Q: An isoleucine in a loop of the target, a DUF551 domain-containing protein from Mesorhizobium, touches both chains of this antibody Fv.

The target sequence is: MWNPIASAPYGRSLEVAVIDDDGLHTLIFPCEKGREGWKNATNGARVDIRPTHWRDWEPKNKQPG

The starting binder is: VH: QVQLVQSGAEVKKPGSSVKVSCKASGYTSTLHDANWVRQAPGQGLEWIGQILSAFRLKNYNAKFQGRVTITVDKSTTTAYMELSSLRSEDTAVYFCAGINVELRNFGFGYWGQGTTVTVSS VL: DIQMTQSPSSLSASVGDRVTITCKASQDIRNYLAWYQQKPGKAPKFLIYYASNLGWGVPDRFSGSGSGTDFTLTISSLQPEDFATYFCQQQYSDPLTFGQGTKLEIK

The two are predicted to dock like this:
């Protein structure tokens, strides 16, 4: 379930997406919403992105498919 | 299913440029997020850079910064990698690669067949 | 840049063997590690993400483990189609570096 980006919390590892006419586009790293924009949560690097949706960072479950 | 089809092999002289194409076909494409990876003969894999156009983000390996440009033409569903000022050590197979979002493979789940670029005098 | 070092560089094994390949990162990369299989003349094939999660359609004889700097790929019972070169890749920070590869040959 994807949440609109306006509701994204600060200080948490999030999966971010752009959902547009071409479909769903995701990043392979968690992001964190900071006061100065978005960061890659794995290493703290700034990322200049404009995601449209978010959810909590939960990599694919380890259970087999 | 998405397929990535790359342009054909190229033979280039030192100092010239090469532009490799990678066309996606299928439903939702990886063209908004394309990675480029190369493999020199008998060697391992080397990440060149990526474009995440839905996020308006381009990242290049610093080794190639200033010589590489990665772009996407959305109208033709084709990604491009252009490498300039070619040297003999740029001889390699160049692959495009992307994330399979539908399968949630958080690695490079789609790969093109590779494009051999040979740089020789 | 984060250096990824694989061992062994090559090994020989027989069908049915249990095989373990290791990958060491030059710094802590948490679990942001992928494994790929590559056969001669072919593009790499995705196997494992986040150190231990099998990609869709990957046989369950493949497994991954580790975190931090030390990672392993294990094939529990080697099959004829598993003779290939295996690469790890860190996905922690740019540039997304690969290990040098481990060639698995038939004995």
């Amino acid at each position: 379930m994807w949440n609109p980006i306006a509701s994204a919390p600060y200080g948490r590892s999030l999966e971010v997406a752009v959902i547009d006419d071409d479909g769903l586009h995701t990043l392979i790293f968690p992001c964190e919403k900071g006061r100065e924009g978005w960061k890659n949560a794995t290493n703290g690097a700034r990322v200049d992105i404009r995601p449209t949706h978010w959810r909590d960072w939960e990599p694919k479950n380890k259970q087999p498919g | 299913q998405v397929q990535l089809v790359q342009s054909g092999a190229e033979v280039k002289k030192p100092g010239s440029s090469v532009k490799v194409s990678c066309k996606a076909s299928g439903y939702t494409s990886t063209l908004h997020d394309a990675n480029w990876v190369r493999q020199a003969p008998g060697q391992g894999l080397e990440w060149i850079g990526q474009i995440l156009s839905a996020f308006r983000l381009k990242n290049y390996n610093a080794k190639f910064q200033g010589r590489v440009t990665i772009t996407v033409d959305k109208s033709t569903t084709t990604a491009y990698m252009e490498l300039s000022s070619l040297r003999s050590e740029d001889t390699a197979v160049y692959f495009c690669a992307g994330i399979n979002v539908e399968l949630r493979n958080f690695g490079f789940g789609y790969w093109g067949q590779g494009t051999t670029v040979t740089v020789s005098s | 840049d984060i250096q990824m070092t694989q061992s062994p560089s090559s090994l020989s094994a027989s069908v049915g063997d249990r095989v373990t390949i290791t990958c060491k990162a030059s710094q802590d990369i948490r679990n942001y590690l992928a494994w790929y299989q590559q056969k001669p003349g072919k593009a790499p094939k995705f196997l494992i993400y986040y150190a231990s999660n099998l990609g869709w359609g990957v046989p369950d004889r493949f497994s991954g483990s580790g975190s931090g700097t030390d990672f392993t790929l294990t094939i529990s019972s080697l099959q004829p189609e598993d003779f290939a070169t295996y690469f790890c890749q860190q996905q922690y920070s740019d540039p997304l570096t690969f290990g040098q590869g481990t060639k698995l040959e038939i004995k």

How should I read the mutations?

A: All structures and binding effects here are predicted by computation, and none is measured. Binder residues carry VH or VL and are numbered sequentially along each chain. Each step modifies the parent sequence, meaning the best design so far.

Q: VH F55, in CDR-H2, packs against target V16, A17, V18, H25, T26, L27 and I49. VH V101, in CDR-H3, grazes target L24 and T26. Do VH F55L and V101L reduce affinity?

A: Yes, predicted affinity decreases, and no reliable pose emerges. Leucine may underfill the ring's largely hydrophobic pocket, though either mutation could be responsible.

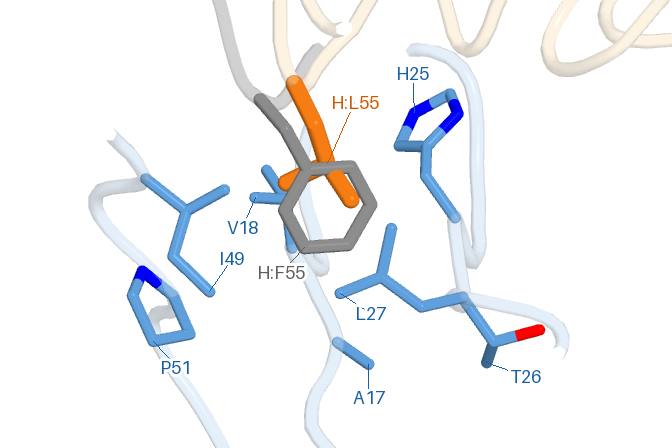
VH F55L is shown with the old side chain gray, the new one orange and target residues, including V18, H25 and L27, blue. Throughout, dashed lines are the polar contacts of just the one model drawn; the description keeps to bonds found in a majority of the models.

Q: VH F55T changes that same ring, and VL L54E changes a CDR-L2 residue with no steady target contact. Would the complex be more or less stable?

A: Much less stable, in the prediction, with the binding geometry uncertain. Small, polar threonine probably cannot cover the pocket, although the glutamate may contribute too.

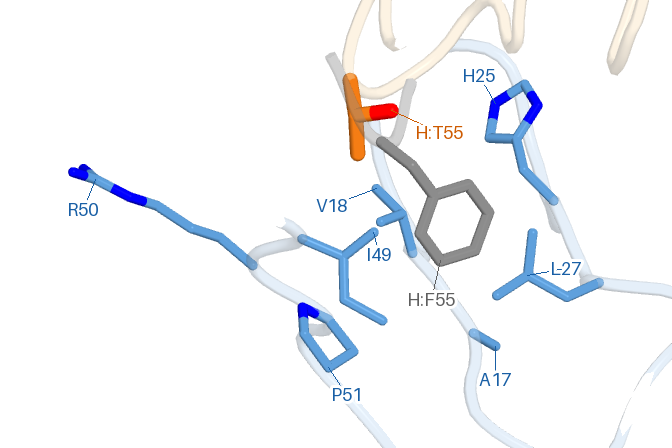
VH F55T is overlaid on the parent pose near target V18, L27 and I49.

Q: VH F106, in CDR-H3, rests on target I28, the loop isoleucine, and framework VL Y49 rests on target K60. VH F106W with VL Y49M: keep or toss?

A: Toss; predicted binding worsens. Tryptophan might crowd the isoleucine, or methionine might fit the lysine poorly, but there is no dependable pose to check.

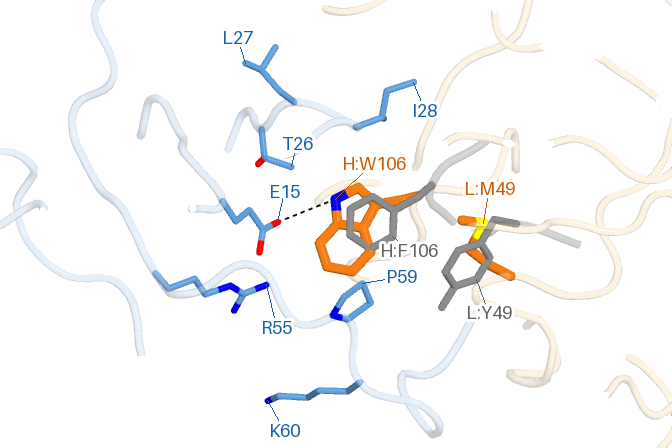
VH F106W and VL Y49M appear with target residues including I28 and K60.

Q: VL Y32, in CDR-L1, lies against target P30 and T42. Does VL Y32V, together with VL Y49E beside target K60, reduce affinity?

A: Yes, computed affinity falls, and the pose is unresolved. Any attraction between glutamate and the lysine apparently fails to make up for losing both aromatic rings.

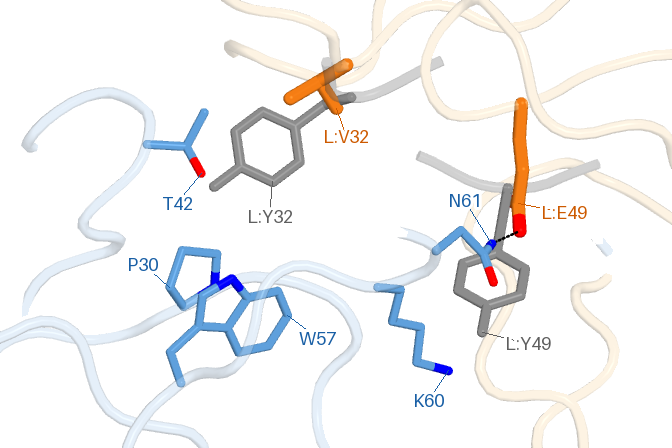
VL Y49E and Y32V are shown with target P30, T42 and K60.

Q: VL Y50, in CDR-L2, hydrogen-bonds to the backbone of target I28 and touches target W57 and P59. Would VL Y50V make the complex more or less stable?

A: Less stable, by prediction. The new contacts are uncertain, but valine lacks both the hydroxyl and the reach of tyrosine, which plausibly explains the loss.

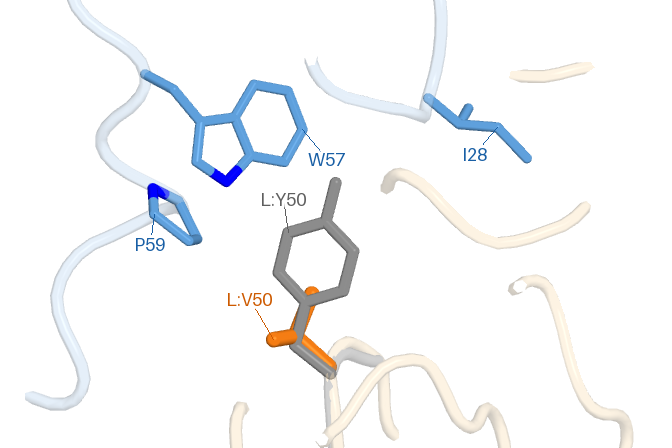
VL Y50V is overlaid on the parent pose beside target I28, W57 and P59.

Q: VH F55V comes alone, in the pocket lined by target V18, L27 and I49. Keep or toss?

A: Toss; modelled binding worsens sharply, with no trustworthy pose. This step isolates the position. Valine is hydrophobic too, so the pocket seems to need the size or flat shape of the ring.

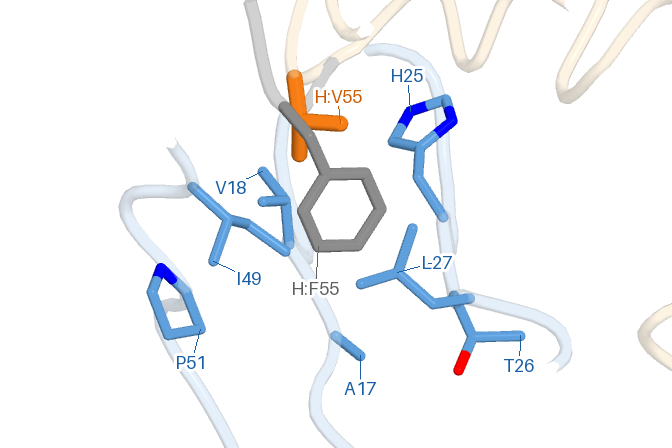
VH F55V appears among target V18, H25, L27 and I49.

Q: In CDR-L1, VL R30 brushes target A41 and T42, while VL Y32 lies on target P30 and T42. Do VL R30K and Y32W reduce affinity?

A: No, predicted affinity increases, and this becomes the parent sequence. VL K30 hydrogen-bonds to the backbone of target T42, and VL W32 adds target I28 and F29 to the tyrosine's contacts. Meanwhile VL Y49 leaves target K60, and VL Y50 loses its hydrogen bond and its packing on target W57. The broader ring and new bond probably outweigh those losses, but neither mutation can be credited alone.

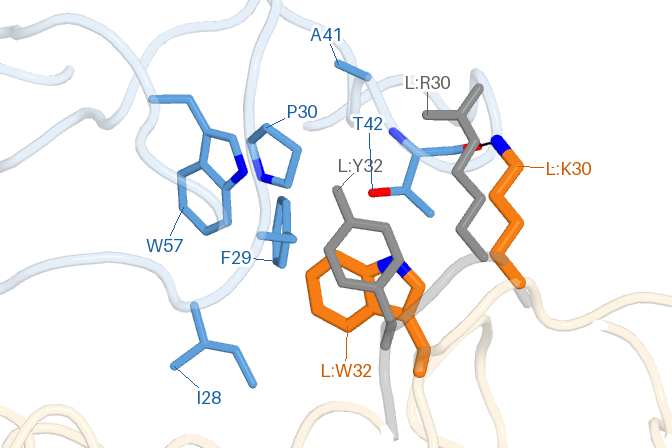
VL Y32W and R30K are shown with target I28, F29, P30 and T42.

Q: VH R104, in CDR-H3, forms a salt bridge with target E15, touches target N61 and sits near the like-charged target R55. VL Y49 now only skims target N61. With VH R104S and VL Y49F, is the complex more or less stable?

A: It is predicted to be less stable. VH S104 merely grazes target K60, while VL F49 packs against it. That packing likely cannot replace the salt bridge.

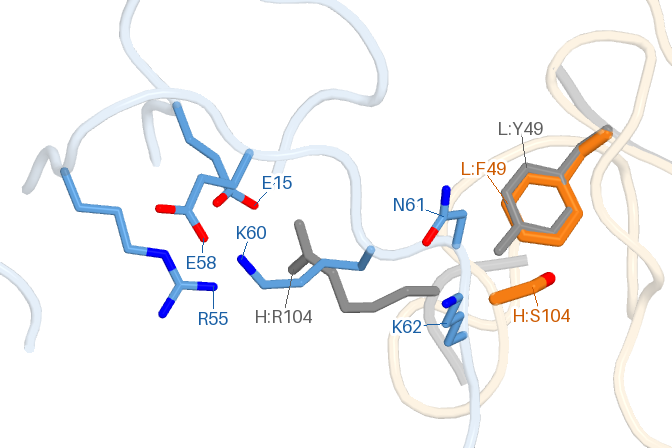
VH R104S and VL Y49F appear with target E15, R55, K60 and N61.

Q: VL Y92, in CDR-L3, covers target T42 and N43, and its backbone hydrogen-bonds to the latter. VL Y92Q, with VH F55D in the hydrophobic pocket: keep or toss?

A: Toss; predicted binding is far worse, and no clear pose forms. Burying aspartate's charge among nonpolar residues is probably costly, and losing the tyrosine may add to that.

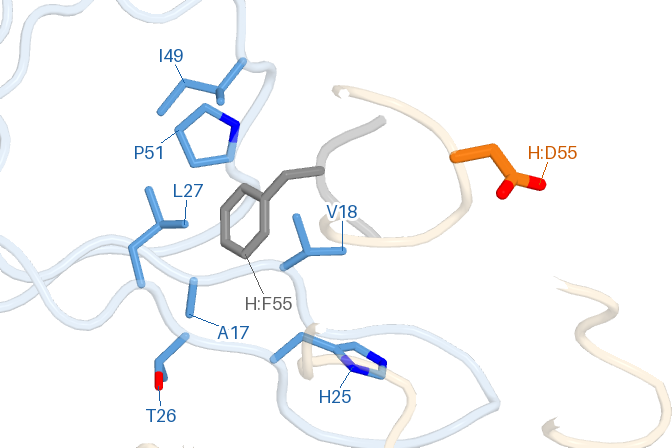
VH F55D is overlaid on the parent pose among target V18, L27 and I49.

Q: VL Y92T changes that same tyrosine, and VH T30I changes a CDR-H1 residue without lasting target contact. Do they reduce affinity?

A: Yes, computed affinity drops steeply. With the pose uncertain and the mutations paired, I can only suspect that threonine is too short to cover target T42 and N43.

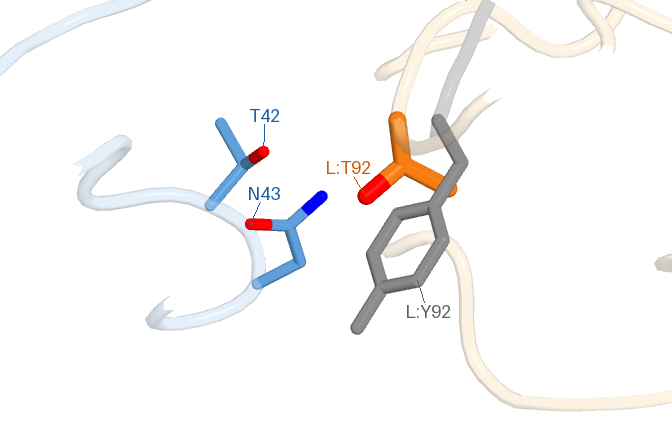
VL Y92T is shown beside target T42 and N43.

Q: VH H32, in CDR-H1, leans on target H25, and VH R104 pairs with target E15. Would VH H32N and R104K leave the complex more or less stable?

A: Less stable, as modelled. VH N32 still touches target H25 and adds a hydrogen bond to the backbone of target T26. VH K104 loses the salt bridge yet stays near the positive target R55. Charge alone seems insufficient, so arginine's reach and forked tip may matter.

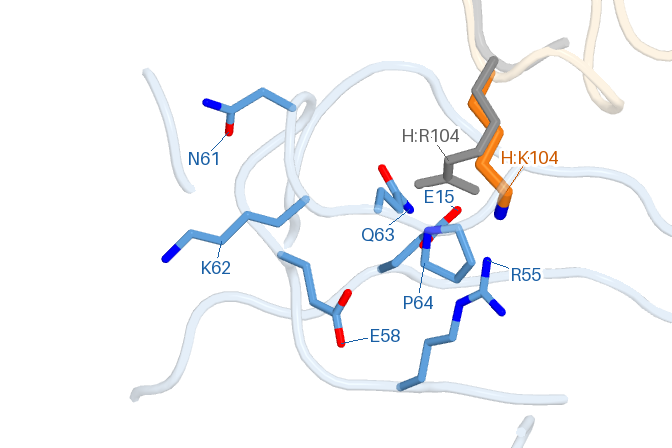
VH R104K appears with target residues including E15, R55 and N61.

Q: At those same positions, facing target H25 and E15, come VH H32F and R104N. Keep or toss?

A: Toss; expected binding worsens greatly, and the binder cannot be placed reliably. Neutral asparagine cannot form the salt bridge, and phenylalanine may also fit badly.

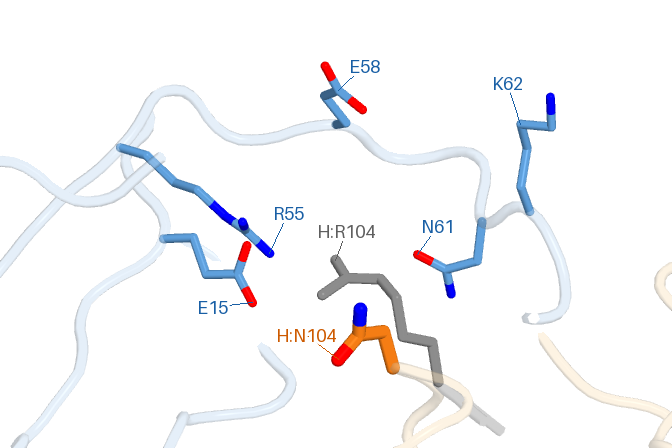
VH R104N is overlaid on the parent pose near target E15, R55 and N61.

Q: VH V101 lightly touches target T26, and VL K30 bonds to the backbone of target T42. Do VH V101I and the reversion VL K30R reduce affinity?

A: Yes, predicted affinity decreases. VH I101 only brushes target L24 and T26, and VL R30 grazes target T42 without the bond, although VH H32 gains a hydrogen bond to target H25. Losing the lysine's bond is a plausible cause, but it is not isolated.

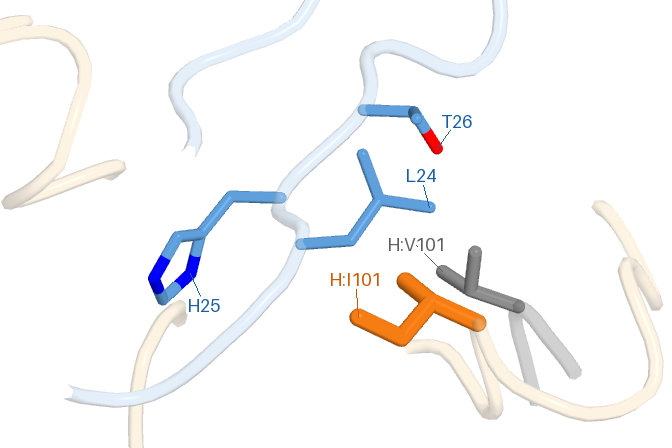
VH V101I is shown with target L24, H25 and T26.

Q: VH L52, in CDR-H2, just reaches target L27, as VL Y49 does target N61. With VH L52G and VL Y49F, is the complex more or less stable?

A: Far less stable in the prediction, with no settled pose. Such faint contacts do not explain so large a loss. Glycine might loosen the loop that carries VH F55.

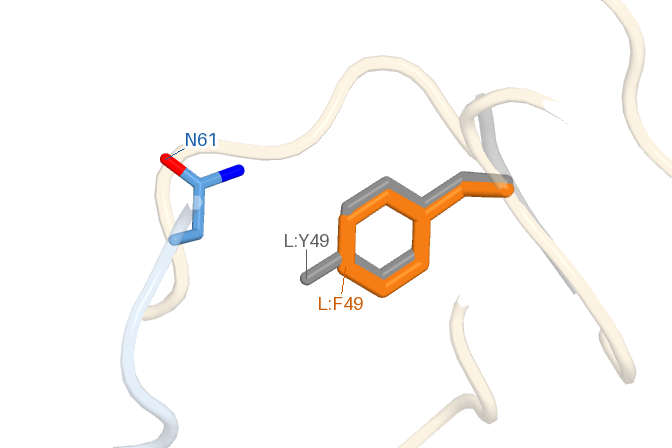
VL Y49F is overlaid on the parent pose beside target N61.

Q: VH L52Y alone replaces that leucine at the edge of target L27. Keep or toss?

A: Keep; predicted binding improves, making this the parent sequence. VH Y52 packs against target L27 and F29, and VH H32 gains a hydrogen bond to the backbone of target T26. The ring likely covers hydrophobic surface that leucine hardly reaches.

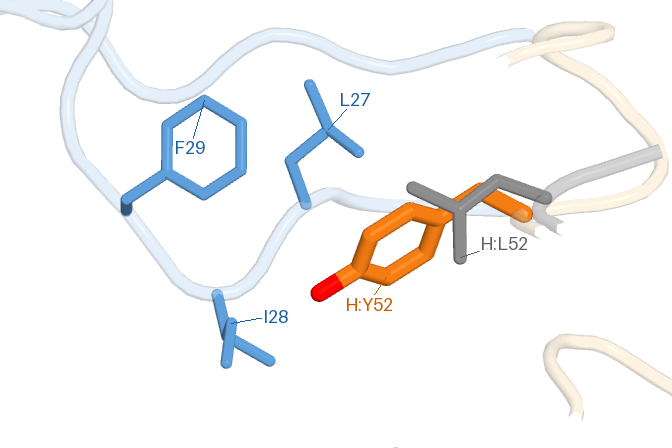
VH L52Y appears with target L27, I28 and F29.

Q: VH L31, in CDR-H1, has no steady target contact, and VH F106 rests on target I28. Do VH L31K and F106P reduce affinity?

A: No, computed affinity increases, and both enter the parent sequence. VH K31 makes no steady contact either, and VH P106 only grazes target I28, but the pose shifts so that VH V101 packs against target T26, L27 and I28. VH R104 moves clear of target R55, while VH H32 loses its bond to target T26 and VL W32 leaves target P30. Proline may reshape CDR-H3 favorably, though its effect cannot be separated from the lysine's.

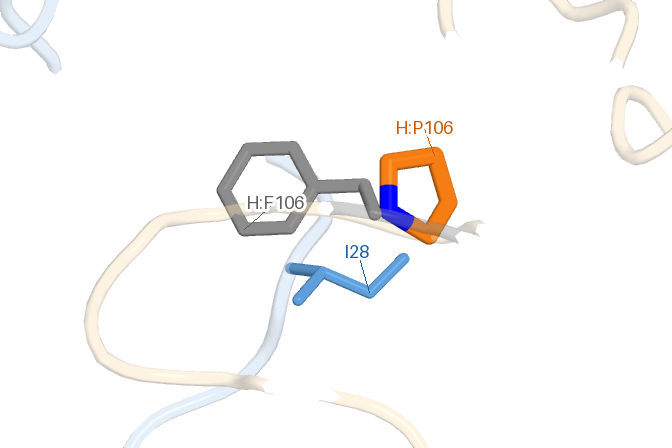
VH F106P is shown beside target I28, with the old binder overlaid on the new pose.

Q: Which design is best overall?

A: The one carrying VH L31K, L52Y and F106P with VL R30K and Y32W. It is predicted to bind far better than the start, with a confidently modelled interface.

Its sequence is: VH: QVQLVQSGAEVKKPGSSVKVSCKASGYTSTKHDANWVRQAPGQGLEWIGQIYSAFRLKNYNAKFQGRVTITVDKSTTTAYMELSSLRSEDTAVYFCAGINVELRNPGFGYWGQGTTVTVSS VL: DIQMTQSPSSLSASVGDRVTITCKASQDIKNWLAWYQQKPGKAPKFLIYYASNLGWGVPDRFSGSGSGTDFTLTISSLQPEDFATYFCQQQYSDPLTFGQGTKLEIK

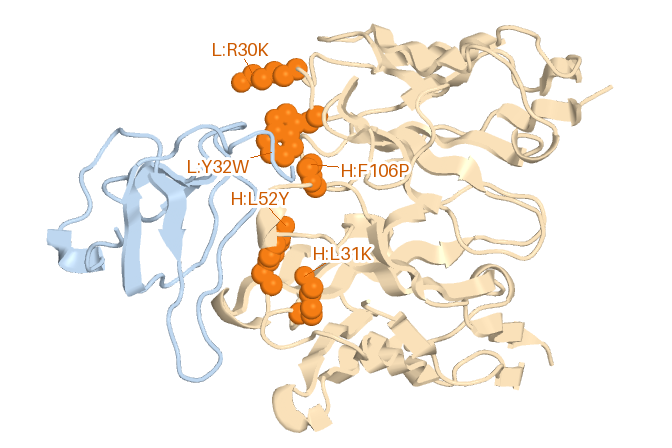
The whole final complex shows the target in pale blue and the binder in pale orange, with side chains that differ from the start as orange spheres.

Q: So what does this target want from a binder?

A: The predictions favor aromatic rings over its hydrophobic surface: VH F55 in the pocket around target V18, L27 and I49, VH Y52 on target L27 and F29, and VL W32 on target I28 and F29. Aliphatic VH I99 and V101 complete the packing around target I28.

At the polar edges, they favor VH R104 for the salt bridge to target E15, VL K30 for the backbone of target T42, and VL Y92 across target T42 and N43. The evidence for these, as for VL W32, comes from paired mutations. Framework VH K74 also pairs with target D22 in the final model.

They argue against shrinking VH F55 or VL Y50 and, less certainly, against charge in the pocket, replacing VH R104 or VL Y92, or glycine at VH position 52. Bulk is not favored everywhere: at VH position 106, the best predicted design has a compact proline, with VH V101 packing onto the target's loop.